Substitutions in a nanobody designed against an HTH luxR-type domain-containing protein

Target, an HTH luxR-type domain-containing protein from unclassified Chloroflexota: MSIWHTFQKFFRPETTPVSQRSFALEGDLLVSLEQLARYRGSTPRKVAADLLERELQLVEVERETWEKWQSLTEREQQVAALICLQYRTHQIATRLQIAPETVRSHVHNILHKMDLPNRIALRQLLTGWDFSSWA

Starting nanobody, numbered sequentially rather than by an antibody scheme: QVQLVESGGGLVQAGGSLRLSCAASGFPVSTAYLAWYRQAPGKEREWVAAIDPYEGSTRYADSVKGRFTISRDNAKNTVYLQMNSLKPEDTAVYYCNVTRREEDGIIKDYWGQGTQVTVSA

Predicted structure:
């Protein structure tokens, strides 16, 4: 079962007139939440809700990132990985044995397909992706 | 060791059907972003269909929507591409792909050997 589907159920009413559903937290997790809530001047319930909302947003962003990645051609994926490894256009061209003009065309298509303004944004989007094996 | 092995390609008449299989080893298919790509002669390898981990939500390229269905069998650790209403434009080598974050955090890209699909007019 996908963690995303589970979290979507949490935020959607199933059978009640109120637009919410709840579940209980126990043990060490509850203690940790109480400690964090005290540190933030908040309640365990609000802290838990904020953390879950943040994680759900991150899951959705990651899913969208994978979708955009998969829309790239194989060559575009290779170029994007090397950009994330901070290769410059000429280094990419040499590494992939293609013309620098072809690299620039791939970069344009990558940024368009991923809806990104520039290479810096691409590196930021893929910050958690370790492409060291693509060098 | 991660391996992907495609099978089920062949020659088929336009309007016909084929089912491709991708047998995976070294990881559970239920935990991975698996996809089918295809490469027609003289073209880049392009995305066709994808299946998400766990829930198994599916996505398709516009050119195949309504005709192709991606699915998986977690017990057999296999991903399928059911191709219906085939057109000559679907002629290509079809590849199974997984891109995964390995236990050491490294993003690694795996491809099968490919299976040829030829659709005659």
């Amino acid at each position: 079962m996908s963690i995303w589907h589970t979290f979507q159920k949490f935020f959607r009413p199933e059978t009640t007139p109120v637009s919410q559903r709840s579940f209980a937290l126990e043990g060490d997790l509850l203690v940790s939440l109480e400690q964090l809530a005290r540190y933030r001047g908040s309640t365990p319930r609000k802290v838990a809700a904020d953390l879950l909302e943040r994680e759900l947003q991150l899951v959705e962003v990651e899913r969208e990132t994978w979708e955009k990645w998969q829309s790239l051609t194989e060559r575009e994926q290779q170029v994007a990985a090397l950009i994330c490894l901070q290769y410059r256009t000429h280094q990419i061209a040499t590494r992939l044995q293609i013309a620098p003009e072809t690299v620039r065309s791939h970069v344009h298509n990558i940024l368009h397909k991923m809806d990104l303004p520039n290479r810096i944004a691409l590196r930021q989007l893929l910050t958690g992706w370790d492409f060291s094996s693509w060098a | 060791q991660v391996q992907l092995v495609e099978s089920g390609g062949g020659l088929v008449q336009a309007g016909g059907s084929l089912r491709l299989s991708c047998a995976a080893s070294g990881f559970p298919v239920s935990t991975a972003y698996l996809a089918w790509y295809r490469q027609a002669p003289g073209k880049e390898r392009e995305w066709v269909a994808a299946i998400d981990p766990y829930e198994g939500s599916t996505r398709y390229a516009d050119s195949v929507k309504g005709r192709f269905t991606i699915s998986r069998d977690n017990a057999k650790n296999t991903v399928y591409l059911q191709m219906n209403s085939l057109k000559p434009e679907d002629t290509a080598v079809y590849y199974c792909n997984v891109t995964r974050r390995e236990e050491d955090g490294i993003i690694k890209d795996y491809w099968g050997q490919g299976t040829q699909v030829t659709v005659s007019a």

All structures and binding changes described here come from computation, and none was measured at the bench.

Round 1 tests D109V in CDR3, which is predicted to be helpful. The aspartate lies against target W134, whereas the valine rests on target W129, and a nonpolar side chain plausibly suits these aromatic surroundings better than a carboxylate. The pose also shifts: binder Y33 gains contacts with target E62 and R63, while binder Y37 and I107 lose some of theirs, so the benefit may not be purely local. This variant becomes the baseline.

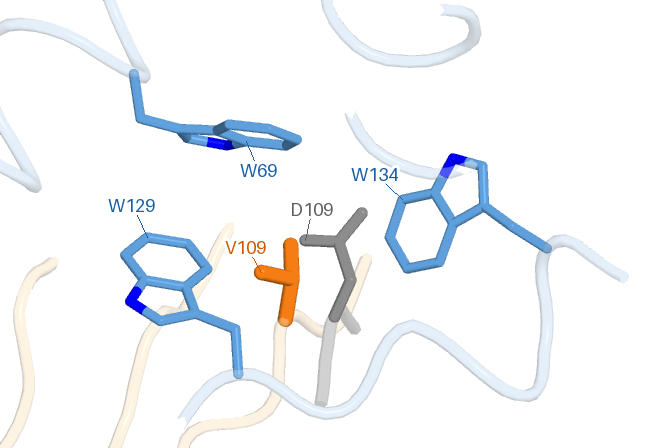
D109V near target W69, W129 and W134, with the old binder laid onto the new pose; in the close-ups the old side chain is gray, the new one orange and target residues blue. The close-ups each come from a single predicted structure, whose polar contacts are dashed; the text counts only contacts that most of the models share.

In round 2, D52E in CDR2 is predicted to be neutral. The longer glutamate keeps the aspartate's contact with target W66 and forms a salt bridge with target R63. It also approaches the like charge of target E67, and binder Y33 loses its hydrogen bond to target E62, so gains and losses may cancel. The baseline is unchanged.

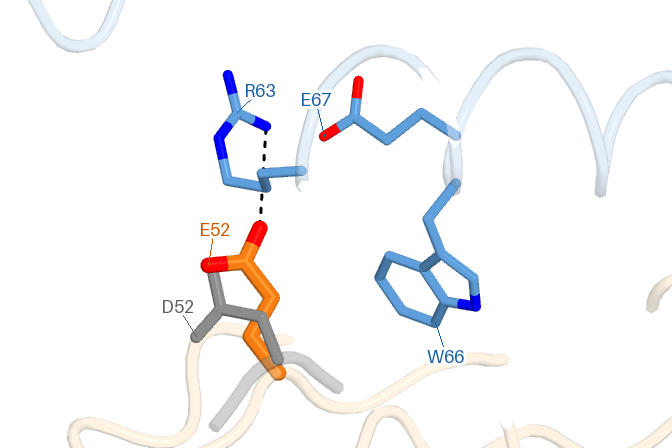
D52E with target R63, W66 and E67.

R59Y, the CDR2 substitution of round 3, is predicted to be harmful. The arginine lies along target E67 and hydrogen bonds to target Q70, while the tyrosine gives up both to lean on target W66. A long, positive hydrogen-bond donor seems the better match for this polar, acidic stretch of helix, and R59 stays.

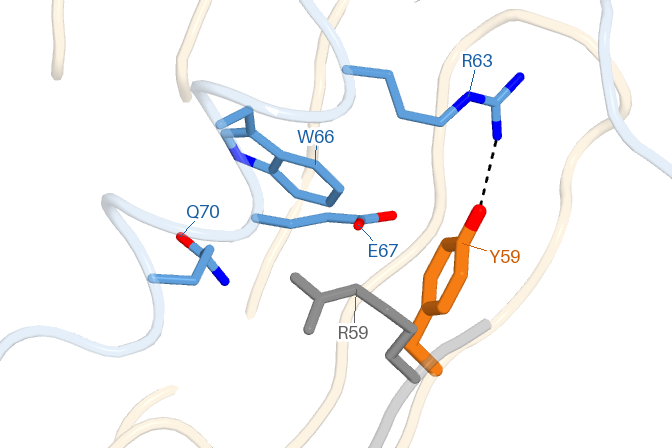
R59Y with target R63, W66, E67 and Q70.

Round 4 introduces A35N in CDR1, and the prediction is that it harms binding. The alanine only grazes target Q70, and the asparagine hydrogen bonds to it. However, binder Y33 loses its hold on target E62, and binder D52 leaves target W66. The larger side chain may disturb its neighbors more than the new bond repays, and it is dropped.

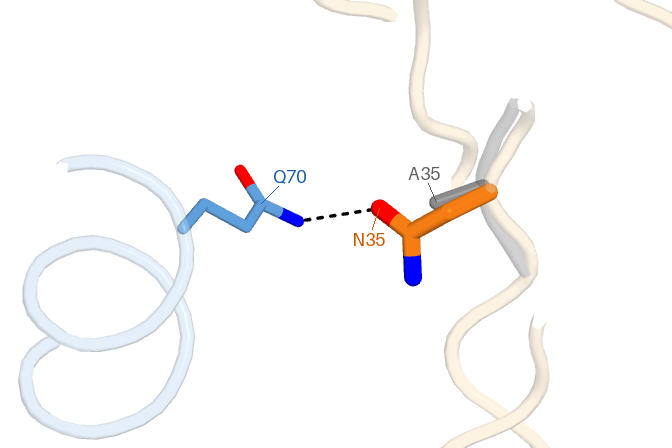
A35N with target Q70.

For D52W in round 5, the predicted effect is neutral. Where the aspartate touches target W66, the indole spreads over R63, W66 and E67. Binder E55 gains a salt bridge with target R63, but binder R59 is parted from target E67 and Q70. The position appears to accept bulk by trading some contacts for others, and the baseline keeps D52.

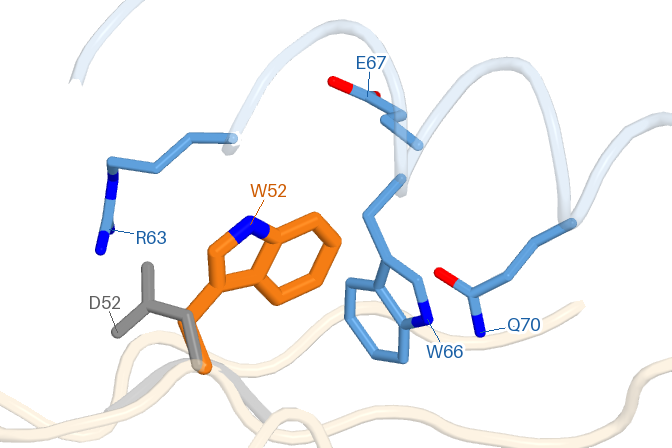
D52W with target R63, W66, E67 and Q70.

Round 6 makes the CDR1 substitution Y33V, which is predicted to be very harmful. The tyrosine hydrogen bonds to target E62 and lies against E62, R63 and W66. With valine, the nanobody cannot be placed reliably on the target. A short, branched side chain presumably can neither cover this helix face nor supply the hydroxyl, so Y33 is retained.

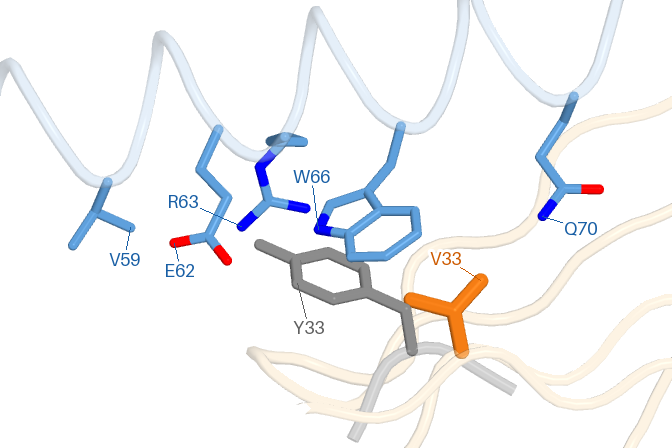
Y33V with target V59, E62, R63, W66 and Q70.

In round 7, R101Y in CDR3 is predicted to do severe harm. The arginine forms a salt bridge with target E62, and the tyrosine variant yields no trustworthy binding arrangement. Tyrosine can donate a hydrogen bond but has no positive charge, which suggests that the charge pairing matters here. The substitution is discarded.

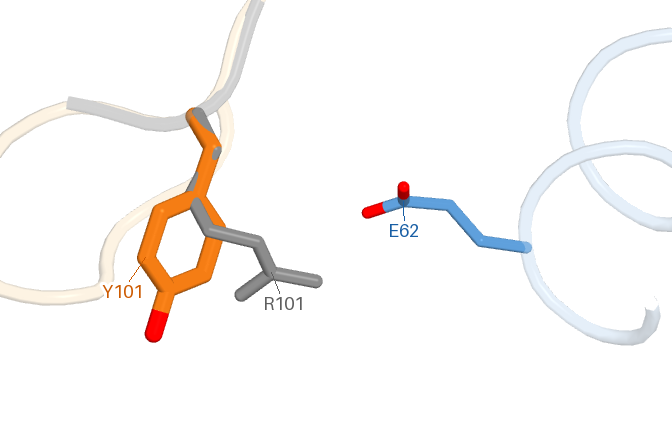
R101Y with target E62, the variant laid onto the earlier design's pose.

S57N, tested in CDR2 in round 8, is predicted to be harmless but no help. Neither serine nor asparagine makes a consistent contact with the target, so exchanging these small polar side chains probably leaves the interface much as it was. The baseline stands.

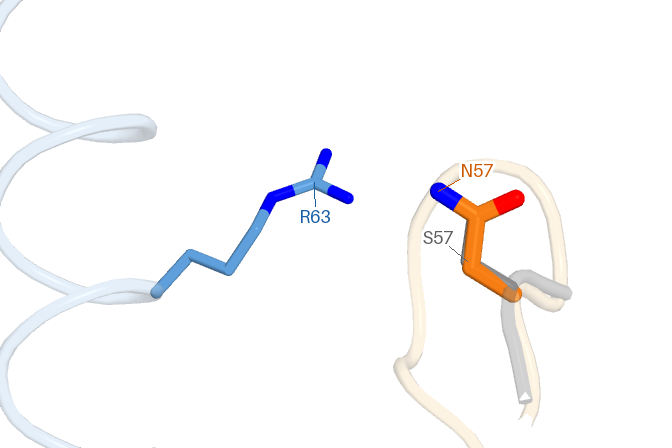
S57N with target R63.

Round 9 brings K108N in CDR3, a substitution predicted to be harmful. The lysine lies against target D130 and forms a salt bridge with it, whereas the asparagine hydrogen bonds to target S133 in a shifted pose. Binder T99 gains contacts with target W69, but binder Y33 lets go of target E62. The lysine may help hold the loop in its favored position, and it is kept.

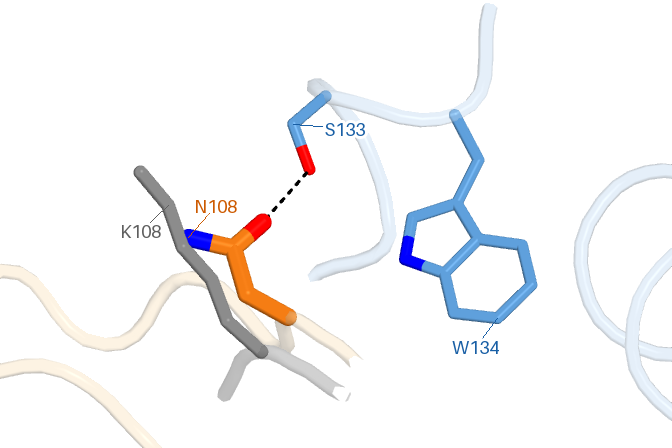
K108N with target S133 and W134, the old binder laid onto the new pose.

In round 10, R59G is predicted to be harmful. Removing this CDR2 side chain removes its contacts with target E67 and Q70, and binder D52 also comes away from target W66. Since tyrosine fares poorly here too, the likely requirement is arginine's polar reach and not bulk alone. R59 remains.

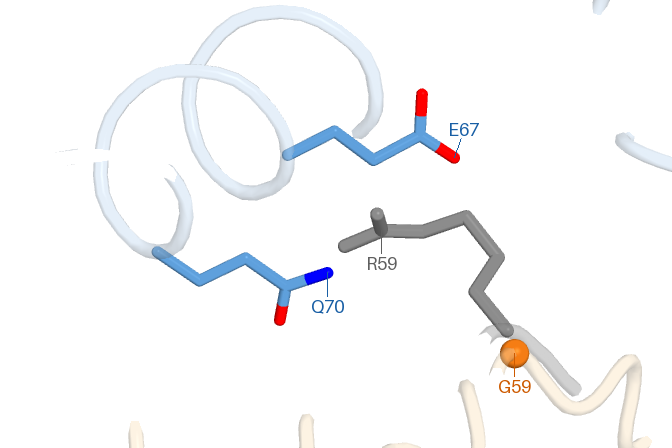
R59G with target E67 and Q70.

The CDR3 substitution of round 11, I107D, is predicted to be strongly harmful. The isoleucine rests on target W129 while its backbone hydrogen bonds to the backbone of target G128 and D130. No dependable pose emerges for the aspartate variant. A carboxylate is probably ill suited to a site beside a tryptophan and near acidic residues, and it is not adopted.

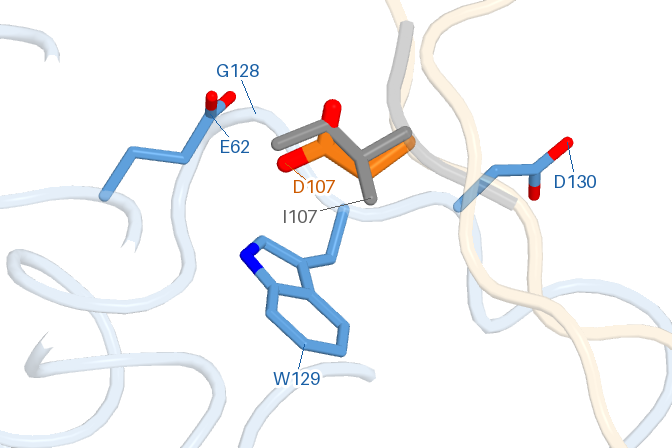
I107D with target E62, G128, W129 and D130, the variant laid onto the earlier design's pose.

Round 12 tries I107S, for which the predicted harm is large. The serine keeps the backbone bonds to target G128 and D130 and still touches W129, although binder Y33 loses its hydrogen bond to target E62 and binder D52 leaves target W66. These changes hardly explain so large an effect. Together with the aspartate result, it suggests a need for hydrophobic bulk, and I107 stays.

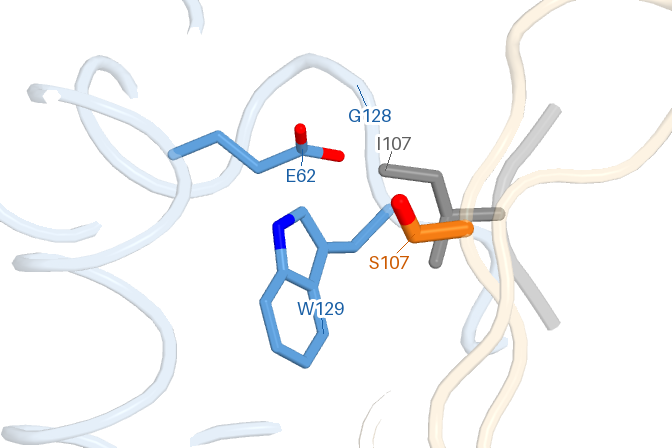
I107S with target E62, G128 and W129.

With E55Y in CDR2, round 13 gives a variant in which the change is predicted to be helpful. The glutamate merely brushes target T6. The tyrosine hydrogen bonds to target E60 and lies against R63, which binder Y54 now touches as well. The gain plausibly comes from a ring that can cover the arginine while its hydroxyl donates to a carboxylate. Y55 joins V109 in the baseline.

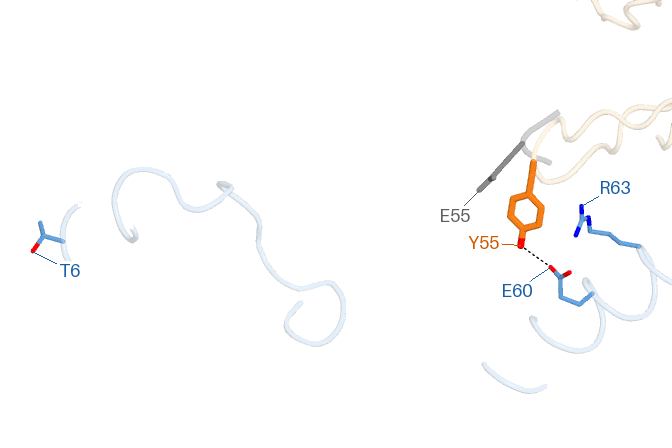
E55Y with target T6, E60 and R63.

In round 14, the CDR2 substitution S57T is predicted to be neutral. The serine now just reaches target R63, and the threonine hydrogen bonds to it, while binder Y37 in the framework loses its hydrogen bond to target Q77. A bond at this seemingly peripheral position may be worth little, or may be offset by that loss. S57 is kept.

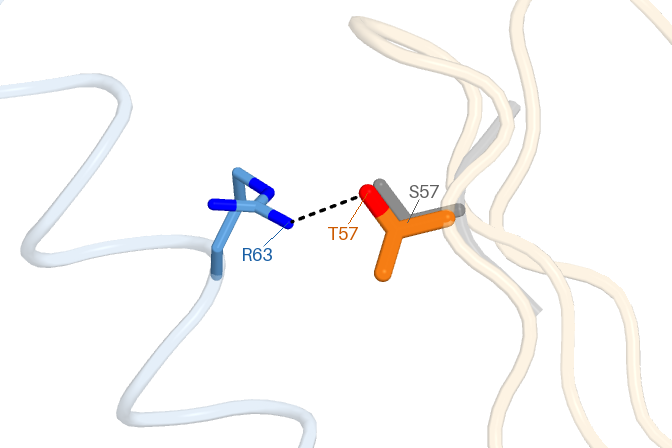
S57T with target R63.

K108Q follows in round 15 and is predicted to be harmful. Like asparagine, glutamine exchanges the lysine's contact and salt bridge with target D130 for a hydrogen bond to target S133. The pose shifts again, and binder Y33 separates from target E62. New contacts from binder I107 to target F131 and W134 apparently do not compensate, so the baseline retains lysine.

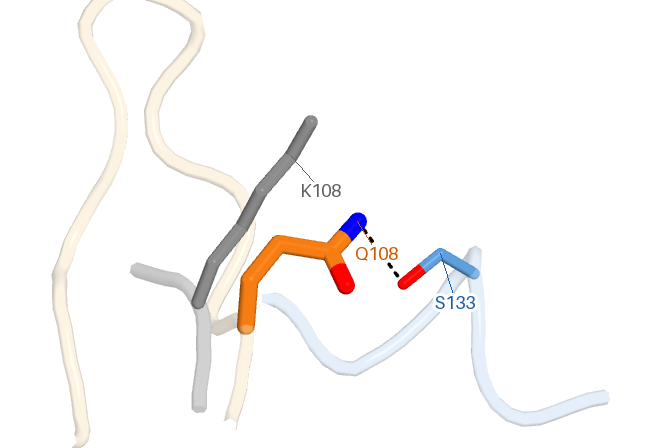
K108Q with target S133, the old binder laid onto the new pose.

Round 16 tests T99W in CDR3, and it is predicted to help. The threonine touches target W66 and W129, whereas the tryptophan nestles among target W69, W129, F131 and W134. Filling this aromatic cluster with a large ring probably outweighs the accompanying losses, which include the salt bridge from binder K108 to target D130 and some framework contacts with target T73 and E74. W99 is carried into the baseline.

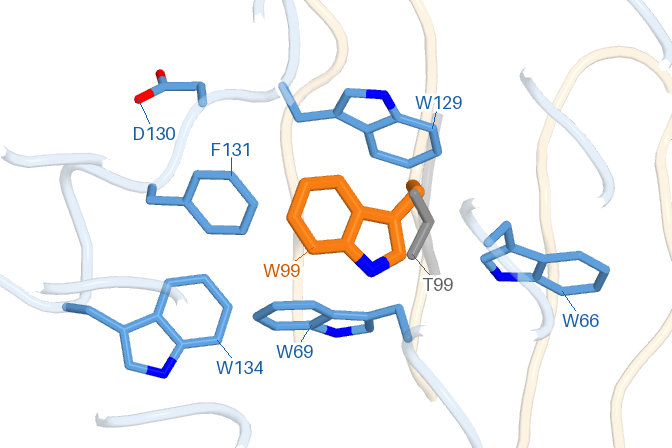
T99W with target W66, W69, W129, D130, F131 and W134.

In round 17, K108M is predicted to be harmful. Methionine lies against target D130 just as the lysine does, but binder W99 slips from target F131 and W134 toward W66, and binder Y37 loses its bond to target Q77. This baseline already lacks the salt bridge at position 108, so that bond alone cannot explain the preference for lysine. A general attraction to the acidic surface or an effect on loop shape may contribute. K108 stays.

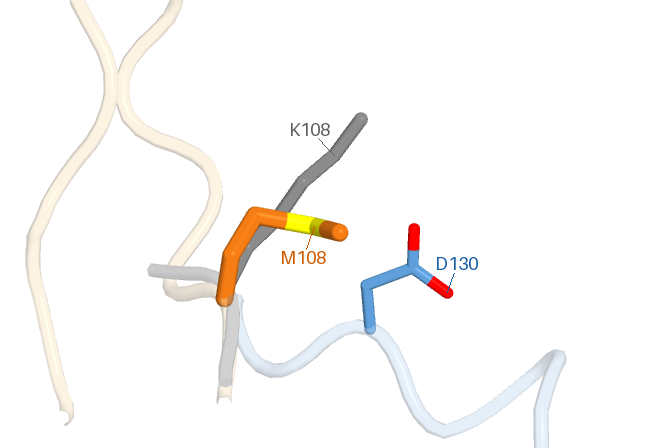
K108M with target D130.

The best design combines D109V, E55Y and T99W. It has a confidently modelled interface and is predicted to bind far better than the starting nanobody.

Final nanobody: QVQLVESGGGLVQAGGSLRLSCAASGFPVSTAYLAWYRQAPGKEREWVAAIDPYYGSTRYADSVKGRFTISRDNAKNTVYLQMNSLKPEDTAVYYCNVWRREEDGIIKVYWGQGTQVTVSA

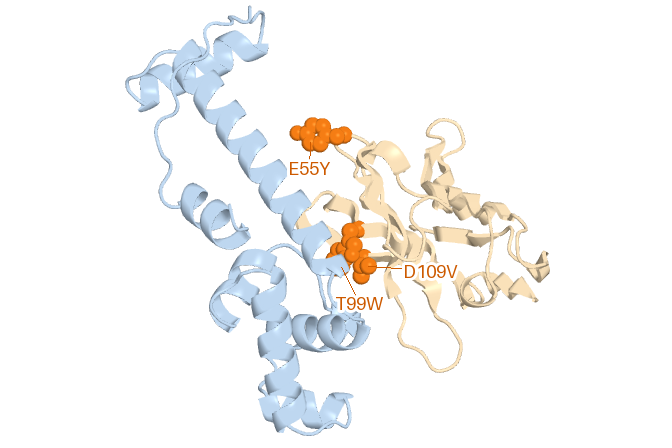
The whole final complex, with the target pale blue, the binder pale orange and the side chains that differ from the start as orange spheres.

The predictions favor a binder that meets the target's aromatic cluster of W69, W129, F131 and W134 with nonpolar side chains: a large ring at position 99, valine in place of aspartate at 109, and isoleucine at 107, where the backbone also pairs with the target loop. Along the target helix from E60 to Q70, they favor tyrosines at binder positions 33 and 55, which cover target R63 and hydrogen bond to its neighboring glutamates. They also favor arginines at binder positions 101 and 59, facing target E62 and E67 respectively, and lysine at 108 beside target D130. Framework residues Y37, E44, R45 and W47 contact the target between Q70 and Q77, but their importance is untested.

Binder positions 52 and 57 tolerate the substitutions tried without predicted gain. The changes to avoid, on these predictions, are shrinking Y33, making position 107 small and polar or acidic, and removing the positive charge at 59, 101 or 108. A new hydrogen bond, such as that from asparagine at 35, is not favored when it comes at the expense of neighboring contacts.